Student: The target is the bacterial glycine cleavage system H protein: MNKLNFPPDLLYHPEHLWVRRLEDGLALIGVSDFAQDQLGKVVYIDLPQPDDAVEAGREMGAIESAKSVSDLIAPLSGVVVEVNAALDQDPSPLNADPYGQGWIAKIRPSQPEELDALLPVHEYLRRIQ

The starting binder is an antibody Fv, with its heavy and light chains each numbered sequentially: VH: DVQLQESGPGLVKPSQSLSLTCSVTGYSITSDYLWNWIRQFPGNKLEWMGYINYEGNVEYNPSLKNRVSITRDTSKNQFFLKLNSVTAEDTARYYCTRWRNGLDYWGQGTLVTVSA VL: DIVMTQSQKFMSTSVGDRVSITCKASQNIYGNLAWYQQKPGQSPKLLIYSADDRATGVPDRFTGSGSGTDFTLTINNMKSEDLADYFCQQWSGIPWTFGAGTKLELK

Predicted structure:
Amino acid sequence: MNKLNFPPDLLYHPEHLWVRRLEDGLALIGVSDFAQDQLGKVVYIDLPQPDDAVEAGREMGAIESAKSVSDLIAPLSGVVVEVNAALDQDPSPLNADPYGQGWIAKIRPSQPEELDALLPVHEYLRRIQ
Amino acid sequence: DVQLQESGPGLVKPSQSLSLTCSVTGYSITSDYLWNWIRQFPGNKLEWMGYINYEGNVEYNPSLKNRVSITRDTSKNQFFLKLNSVTAEDTARYYCTRWRNGLDYWGQGTLVTVSA
Amino acid sequence: DIVMTQSQKFMSTSVGDRVSITCKASQNIYGNLAWYQQKPGQSPKLLIYSADDRATGVPDRFTGSGSGTDFTLTINNMKSEDLADYFCQQWSGIPWTFGAGTKLELK
Repeated sequence: MNKLNFPPDLLYHPEHLWVRRLEDGLALIGVSDFAQDQLGKVVYIDLPQPDDAVEAGREMGAIESAKSVSDLIAPLSGVVVEVNAALDQDPSPLNADPYGQGWIAKIRPSQPEELDALLPVHEYLRRIQ
Repeated sequence: DVQLQESGPGLVKPSQSLSLTCSVTGYSITSDYLWNWIRQFPGNKLEWMGYINYEGNVEYNPSLKNRVSITRDTSKNQFFLKLNSVTAEDTARYYCTRWRNGLDYWGQGTLVTVSA
Repeated sequence: DIVMTQSQKFMSTSVGDRVSITCKASQNIYGNLAWYQQKPGQSPKLLIYSADDRATGVPDRFTGSGSGTDFTLTINNMKSEDLADYFCQQWSGIPWTFGAGTKLELK
């Protein structure tokens, strides 16, 4: 797949995660299309667990591909409320549908001001050029 | 089931302000997505004017030189366009639209003529 | 500004034809491209988003392709209801910009 897509209605982290703020104040997160392309075929993801505390900029899990193992960096500080447990059995949506079925976790933000530091799509794209 | 409808004056005098309302039904403008104003000039050229997102943050077309303002009234599920200091070059059909995987819902558009 | 060029302003076609409409971006926009159809007196209608994903309710005779700078909307088995203006649009940069449009006409 040579096409990379970057929805304009998401926020992006420099470590190549996207964030979507949900109606109930939770934040849905996953890896950007750039990240999944750089990783290659994902074979395993070490997901966080519900009730885990996470800190912005710190690892919250890991992603293993045929090429390497990469840290999953938390884009926000908070508490994990839900994870996409389907990725334990089949991580391929991380590559095939990173913004949809490849979602990783829902976080309840503890420091909402951190959302203001995330990048709009046009700023993120300038960084990955 | 989502509908957007523009309303406002169809005739505006030069140097005055153009003010339009977009009324949204079937979806709350505070729930998600980007809520846009787009205009179409005579000759069919389309120009994106800006959006207000579900959190109330705005992004504007830089070419409008701070003449444009987009605001909202969440209690009425409406968002607004104000364009200051209009000239005949602002004569266009004005649309409000939603961004979700493309501009998926458009109002019918309202013609605004700027004439002395 | 990212300039979106639709080099053909008019295309003559016949019912049943395969039609390809092109759009070229002045810089890499990845897959951040949509196609819209506009019939006389109507609002634009979303056909394709993210370069090749069909919007809900759009017939499978409409296909999008391309990435980077060169994009194509293809209509297989052209029908009379497909006579319209077609616009491409990017969202990689601010401002968002549209192509000038391609009008399909009968031969």

Where does it sit?

Tutor: All structures and effects here are computed, and none is measured. The light chain lies along the target's N-terminal loop, at K3, L4 and F6, and reaches the helical residues H122 and L125. Heavy L34 and W99 join light W91 and W96 around target P8, while heavy Y54 and E55 meet target R21 on a strand.

Student: What would you expect from S to N at heavy position 31, with I to A at light position 94?

Tutor: Probably much weaker binding. Heavy S31 hydrogen-bonds to target E23, and light I94 rests against target H122. The mutant cannot be placed reliably, so either contact might be the one that matters.

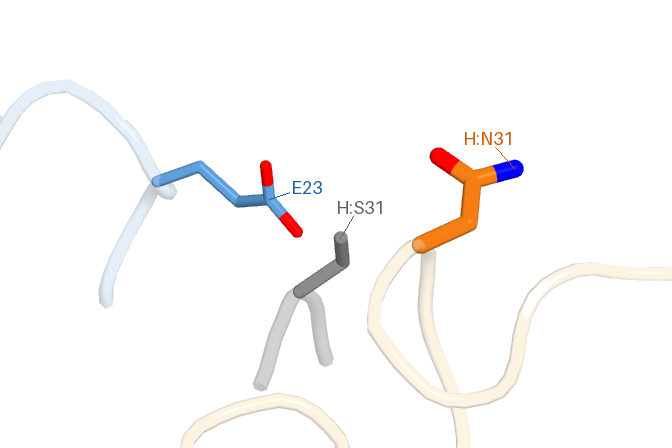
S to N at heavy position 31 near target E23, with the old side chain gray, the new one orange and the target blue. Dashes in these pictures mark polar contacts in a single prediction; the discussion ignores those that don't recur across predictions.

Student: Do S to Q at light position 50 and W to L at light position 91 leave affinity intact?

Tutor: No, predicted affinity drops sharply. Light S50 has a backbone hydrogen bond with target K3, while light W91 bonds to the backbone of target F6 and covers P8. No dependable complex emerges. Leucine lacks tryptophan's broad ring and side-chain donor, a plausible cause, though glutamine may contribute.

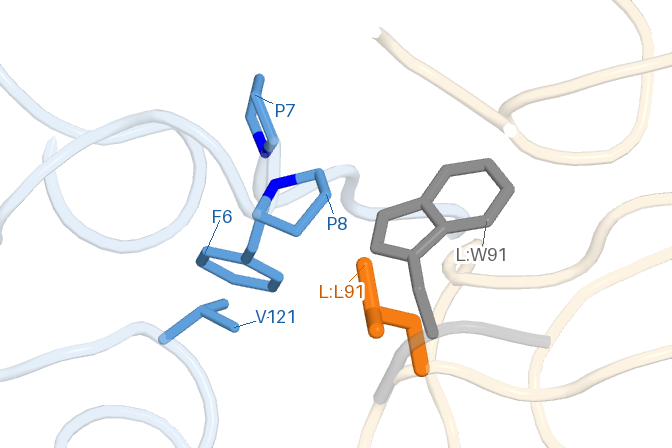
W to L at light position 91, with target F6, P7, P8 and V121.

Student: Is a mutant with Y to V at heavy position 54 and Y to F at light position 30 tighter or looser?

Tutor: Looser, as modelled. Valine loses the tyrosine's packing on target R21 and its hydrogen bond to that residue's backbone. Light F30 keeps target L4, F6 and L125 and adds I128 and Q129, while light S50 trades its bond with target K3 for one with N5. The loss at R21 may outweigh those additions.

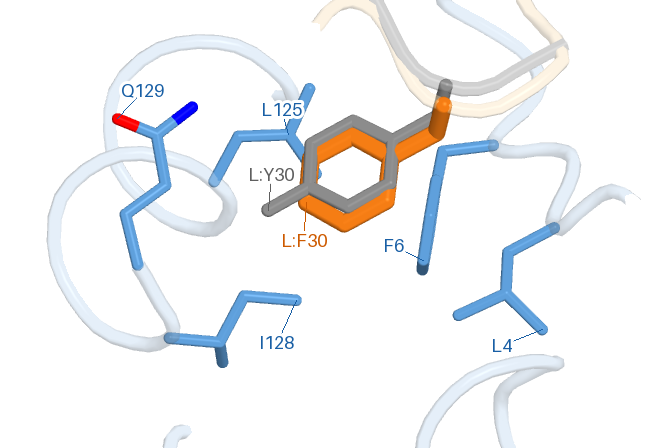
Y to F at light position 30, with target L4, F6, L125, I128 and Q129.

Student: Take D to Q at light position 52 and S to K at light position 92. Is the effect positive, negative or null?

Tutor: Strongly negative in the prediction, with no trustworthy placement. Glutamine cannot keep light D52's salt bridge to target K3. Light S92 only grazes target H122 and L125, where a long, charged lysine may fit poorly. Either swap could be responsible.

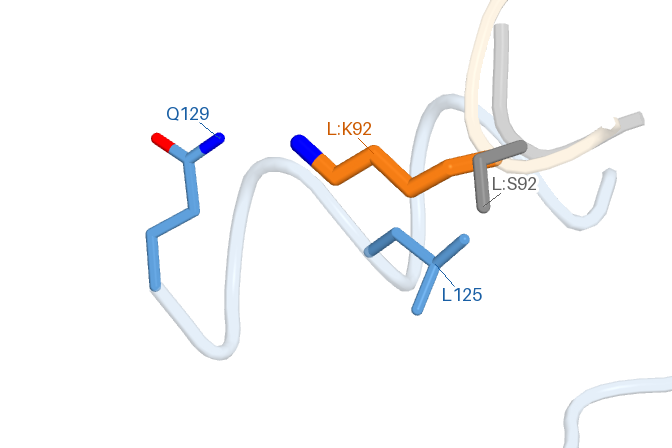
S to K at light position 92, with target L125 and Q129.

Student: Imagine only S to A at light position 92. How does affinity compare?

Tutor: It is predicted to be higher, and this mutant replaces the start as the working design. Alanine, like serine, just brushes target H122 and L125. Elsewhere, heavy D32 gains a salt bridge to target R20, and heavy Y54 stops packing against target R21. The local contacts do not explain the gain.

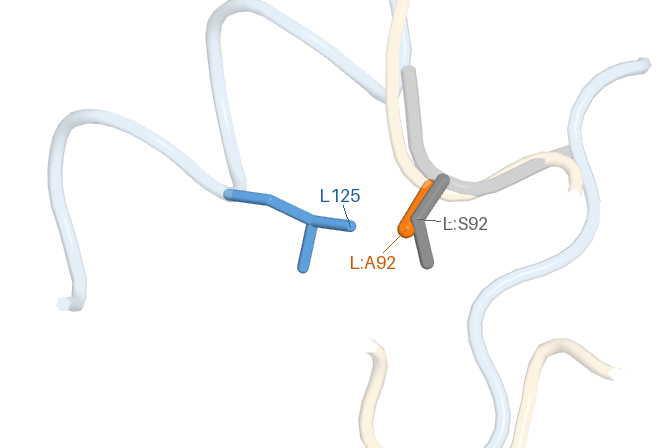
S to A at light position 92, beside target L125.

Student: Does Q to R at light position 27 help, hurt or do neither?

Tutor: It is computed to be neutral and is not kept. Both side chains only skim target Q129, suggesting a peripheral position. Light S67 loses its contact with target K3 at no evident cost.

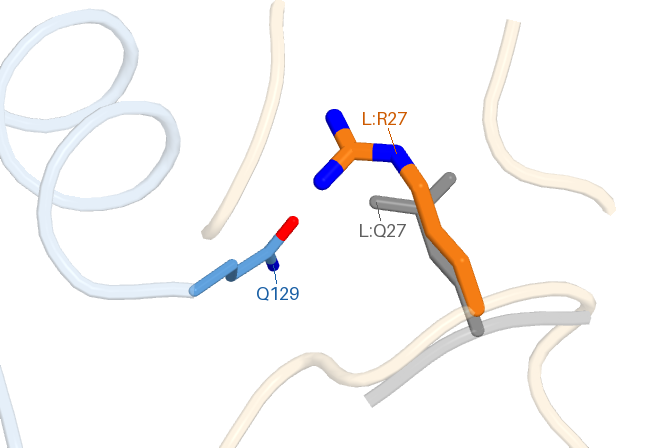
Q to R at light position 27, beside target Q129.

Student: What should G to L at light position 31 do to binding?

Tutor: Probably weaken it greatly. The backbone-to-backbone hydrogen bond with target L4 survives, and leucine adds packing against K3 and L4, so the contacts alone do not explain it. Perhaps leucine is too bulky where the backbones run so close.

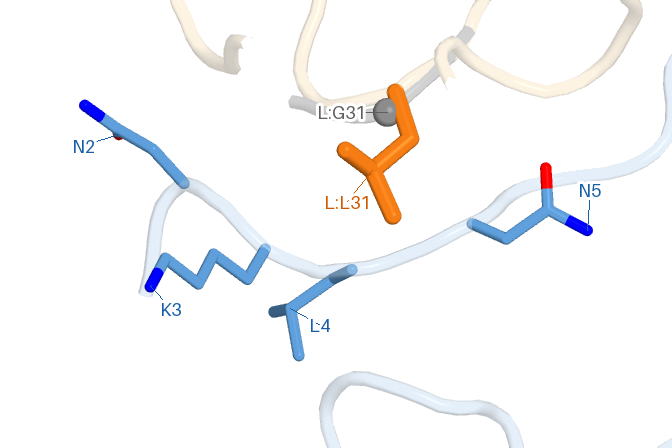
G to L at light position 31, with target N2, K3, L4 and N5.

Student: Does affinity survive L to G at heavy position 34?

Tutor: No, it is expected to fall steeply. Leucine lies against target P8 and D9, and without it the binder finds no convincing position. Removing the side chain probably leaves a hollow beside the proline.

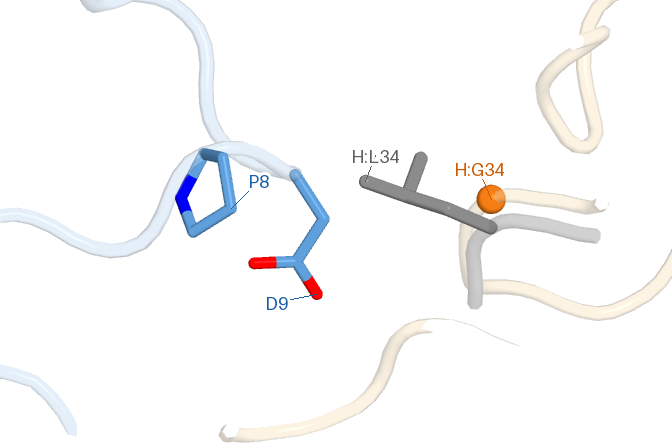
L to G at heavy position 34, with target P8 and D9.

Student: Tighter or looser with N to Y at light position 32 and D to H at light position 52?

Tutor: Far looser, by prediction, and the arrangement is uncertain. Light N32 touches target F6 and hydrogen-bonds to its backbone, whereas light D52 hardly reaches target K3 in the working design. That makes the bulky tyrosine the likelier culprit, although the pair cannot settle it.

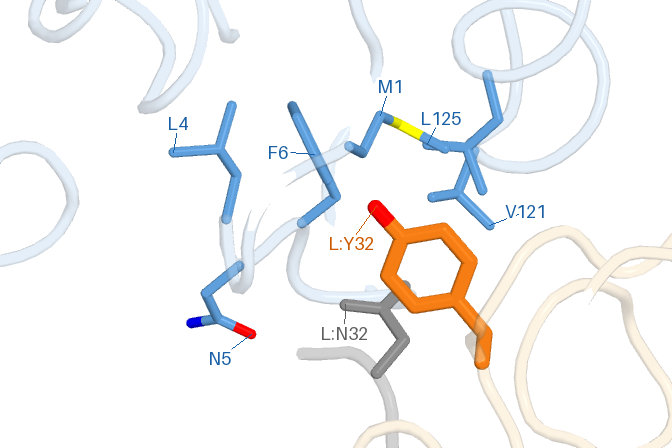
N to Y at light position 32, with target M1, L4, N5, F6, V121 and L125.

Student: What is the effect of W to M at heavy position 99 with A to L at light position 92?

Tutor: The computed effect is very negative, leaving no reliable structure to inspect. Methionine removes a flat ring from target P8, and leucine may crowd the helix that alanine merely brushes at target H122 and L125. Their shares cannot be separated.

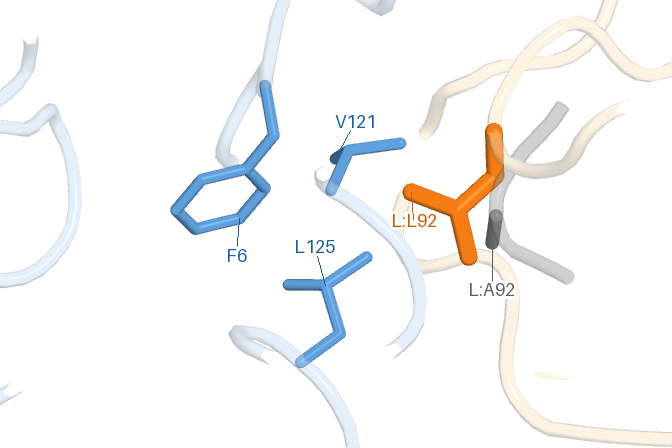
A to L at light position 92, with target F6, V121 and L125.

Student: Suppose the working design takes E to F at heavy position 55 and G to A at light position 31. How does it compare?

Tutor: Predicted affinity is higher, and both swaps carry forward. Phenylalanine gives up the salt bridge to target R21 but still lies against it, as aromatic rings often do with arginine. Alanine keeps the backbone bond to target L4 and adds contact with K3 and N5, so a methyl may fit where leucine does not. Heavy W99 also picks up target P7 and D9. Neither swap can take sole credit.

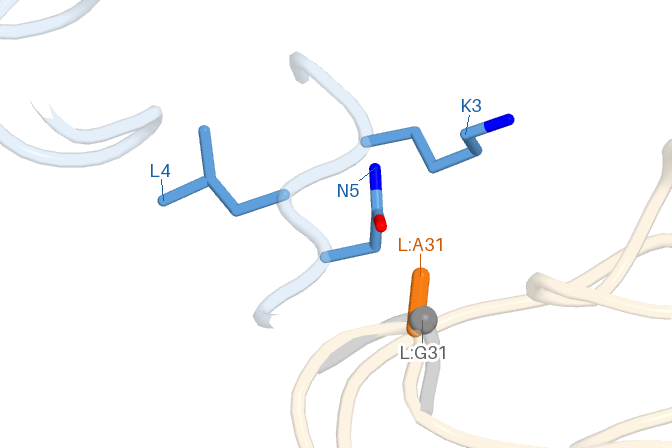
G to A at light position 31, with target K3, L4 and N5.

Student: How do you rate D to G at heavy position 32 with F to Y at heavy position 55?

Tutor: The pair helps in the model, and both join the working design. Heavy D32 bridges to target R20 but sits near target D9, another negative charge. Glycine gives up both interactions, while tyrosine keeps the packing on target R21. Relief of repulsion may explain the gain, though the new hydroxyl could matter too.

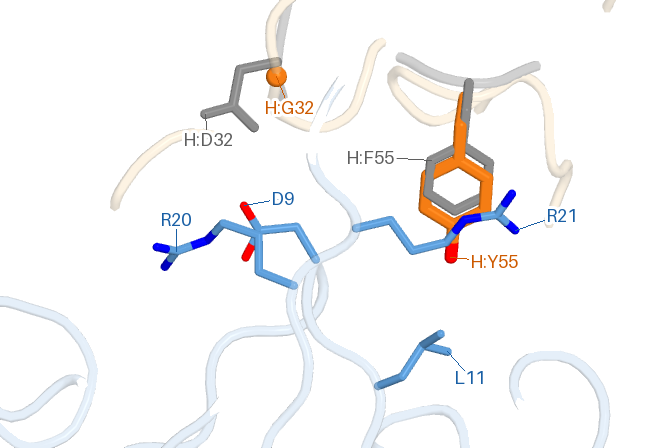
D to G at heavy position 32 and F to Y at heavy position 55, with target D9, L11, R20 and R21.

Student: What would you expect of Y to W at heavy position 55?

Tutor: Probably no real change, so tyrosine stays. The larger ring retains target R21 and reaches L11, but that extra surface appears to buy nothing.

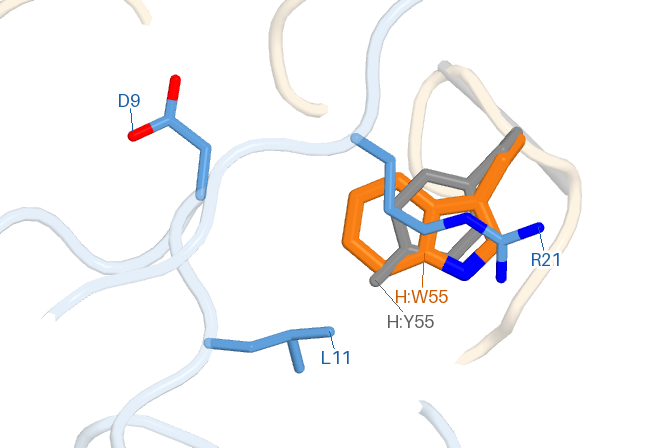
Y to W at heavy position 55, with target D9, L11 and R21.

Student: Is affinity intact after L to F at heavy position 34 and Y to F at heavy position 55?

Tutor: No, modelled affinity plunges, with no credible placement. Heavy L34 sits against target P8 and D9, and heavy Y55 against target R21. An earlier working design accommodates heavy F55, so suspicion falls on heavy F34, whose ring may be too large for the space.

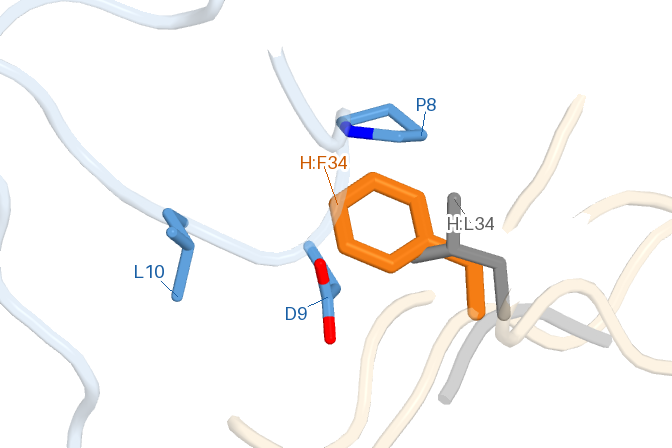
L to F at heavy position 34, with target P8, D9 and L10.

Student: Which design comes out best overall?

Tutor: The one with heavy G32 and Y55 and light A31 and A92. It is predicted to bind far better than the start, with a confidently modelled interface: VH: DVQLQESGPGLVKPSQSLSLTCSVTGYSITSGYLWNWIRQFPGNKLEWMGYINYYGNVEYNPSLKNRVSITRDTSKNQFFLKLNSVTAEDTARYYCTRWRNGLDYWGQGTLVTVSA VL: DIVMTQSQKFMSTSVGDRVSITCKASQNIYANLAWYQQKPGQSPKLLIYSADDRATGVPDRFTGSGSGTDFTLTINNMKSEDLADYFCQQWAGIPWTFGAGTKLELK

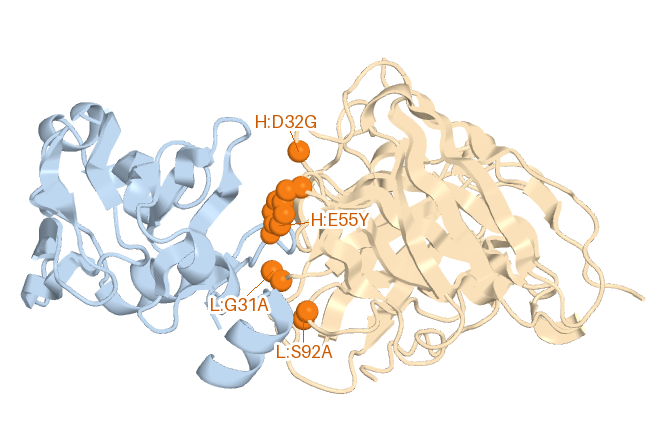
The whole final complex, with the target pale blue, the binder pale orange and side chains that differ from the start as orange spheres.

Student: So what does this target want from a binder?

Tutor: The predictions favor a hydrophobic cradle for target P8, made of heavy L34 and the tryptophans at heavy 99, light 91 and light 96. Along the target's N-terminal loop, they favor a small residue at light 31 bonding to the L4 backbone, with light N32 bonding to the F6 backbone, light Y30 covering L4 and F6, and acidic light D52 and D53 beside K3. At target R21, they favor heavy Y54 and an aromatic ring at heavy 55. Alanine suits light 92.

They argue against leucine at light 31 and glycine at heavy 34. Less certainly, since the evidence comes from paired swaps, they discourage shrinking the cradle's tryptophans, enlarging heavy 34, light 32 or light 92, and leaving an acid near target D9.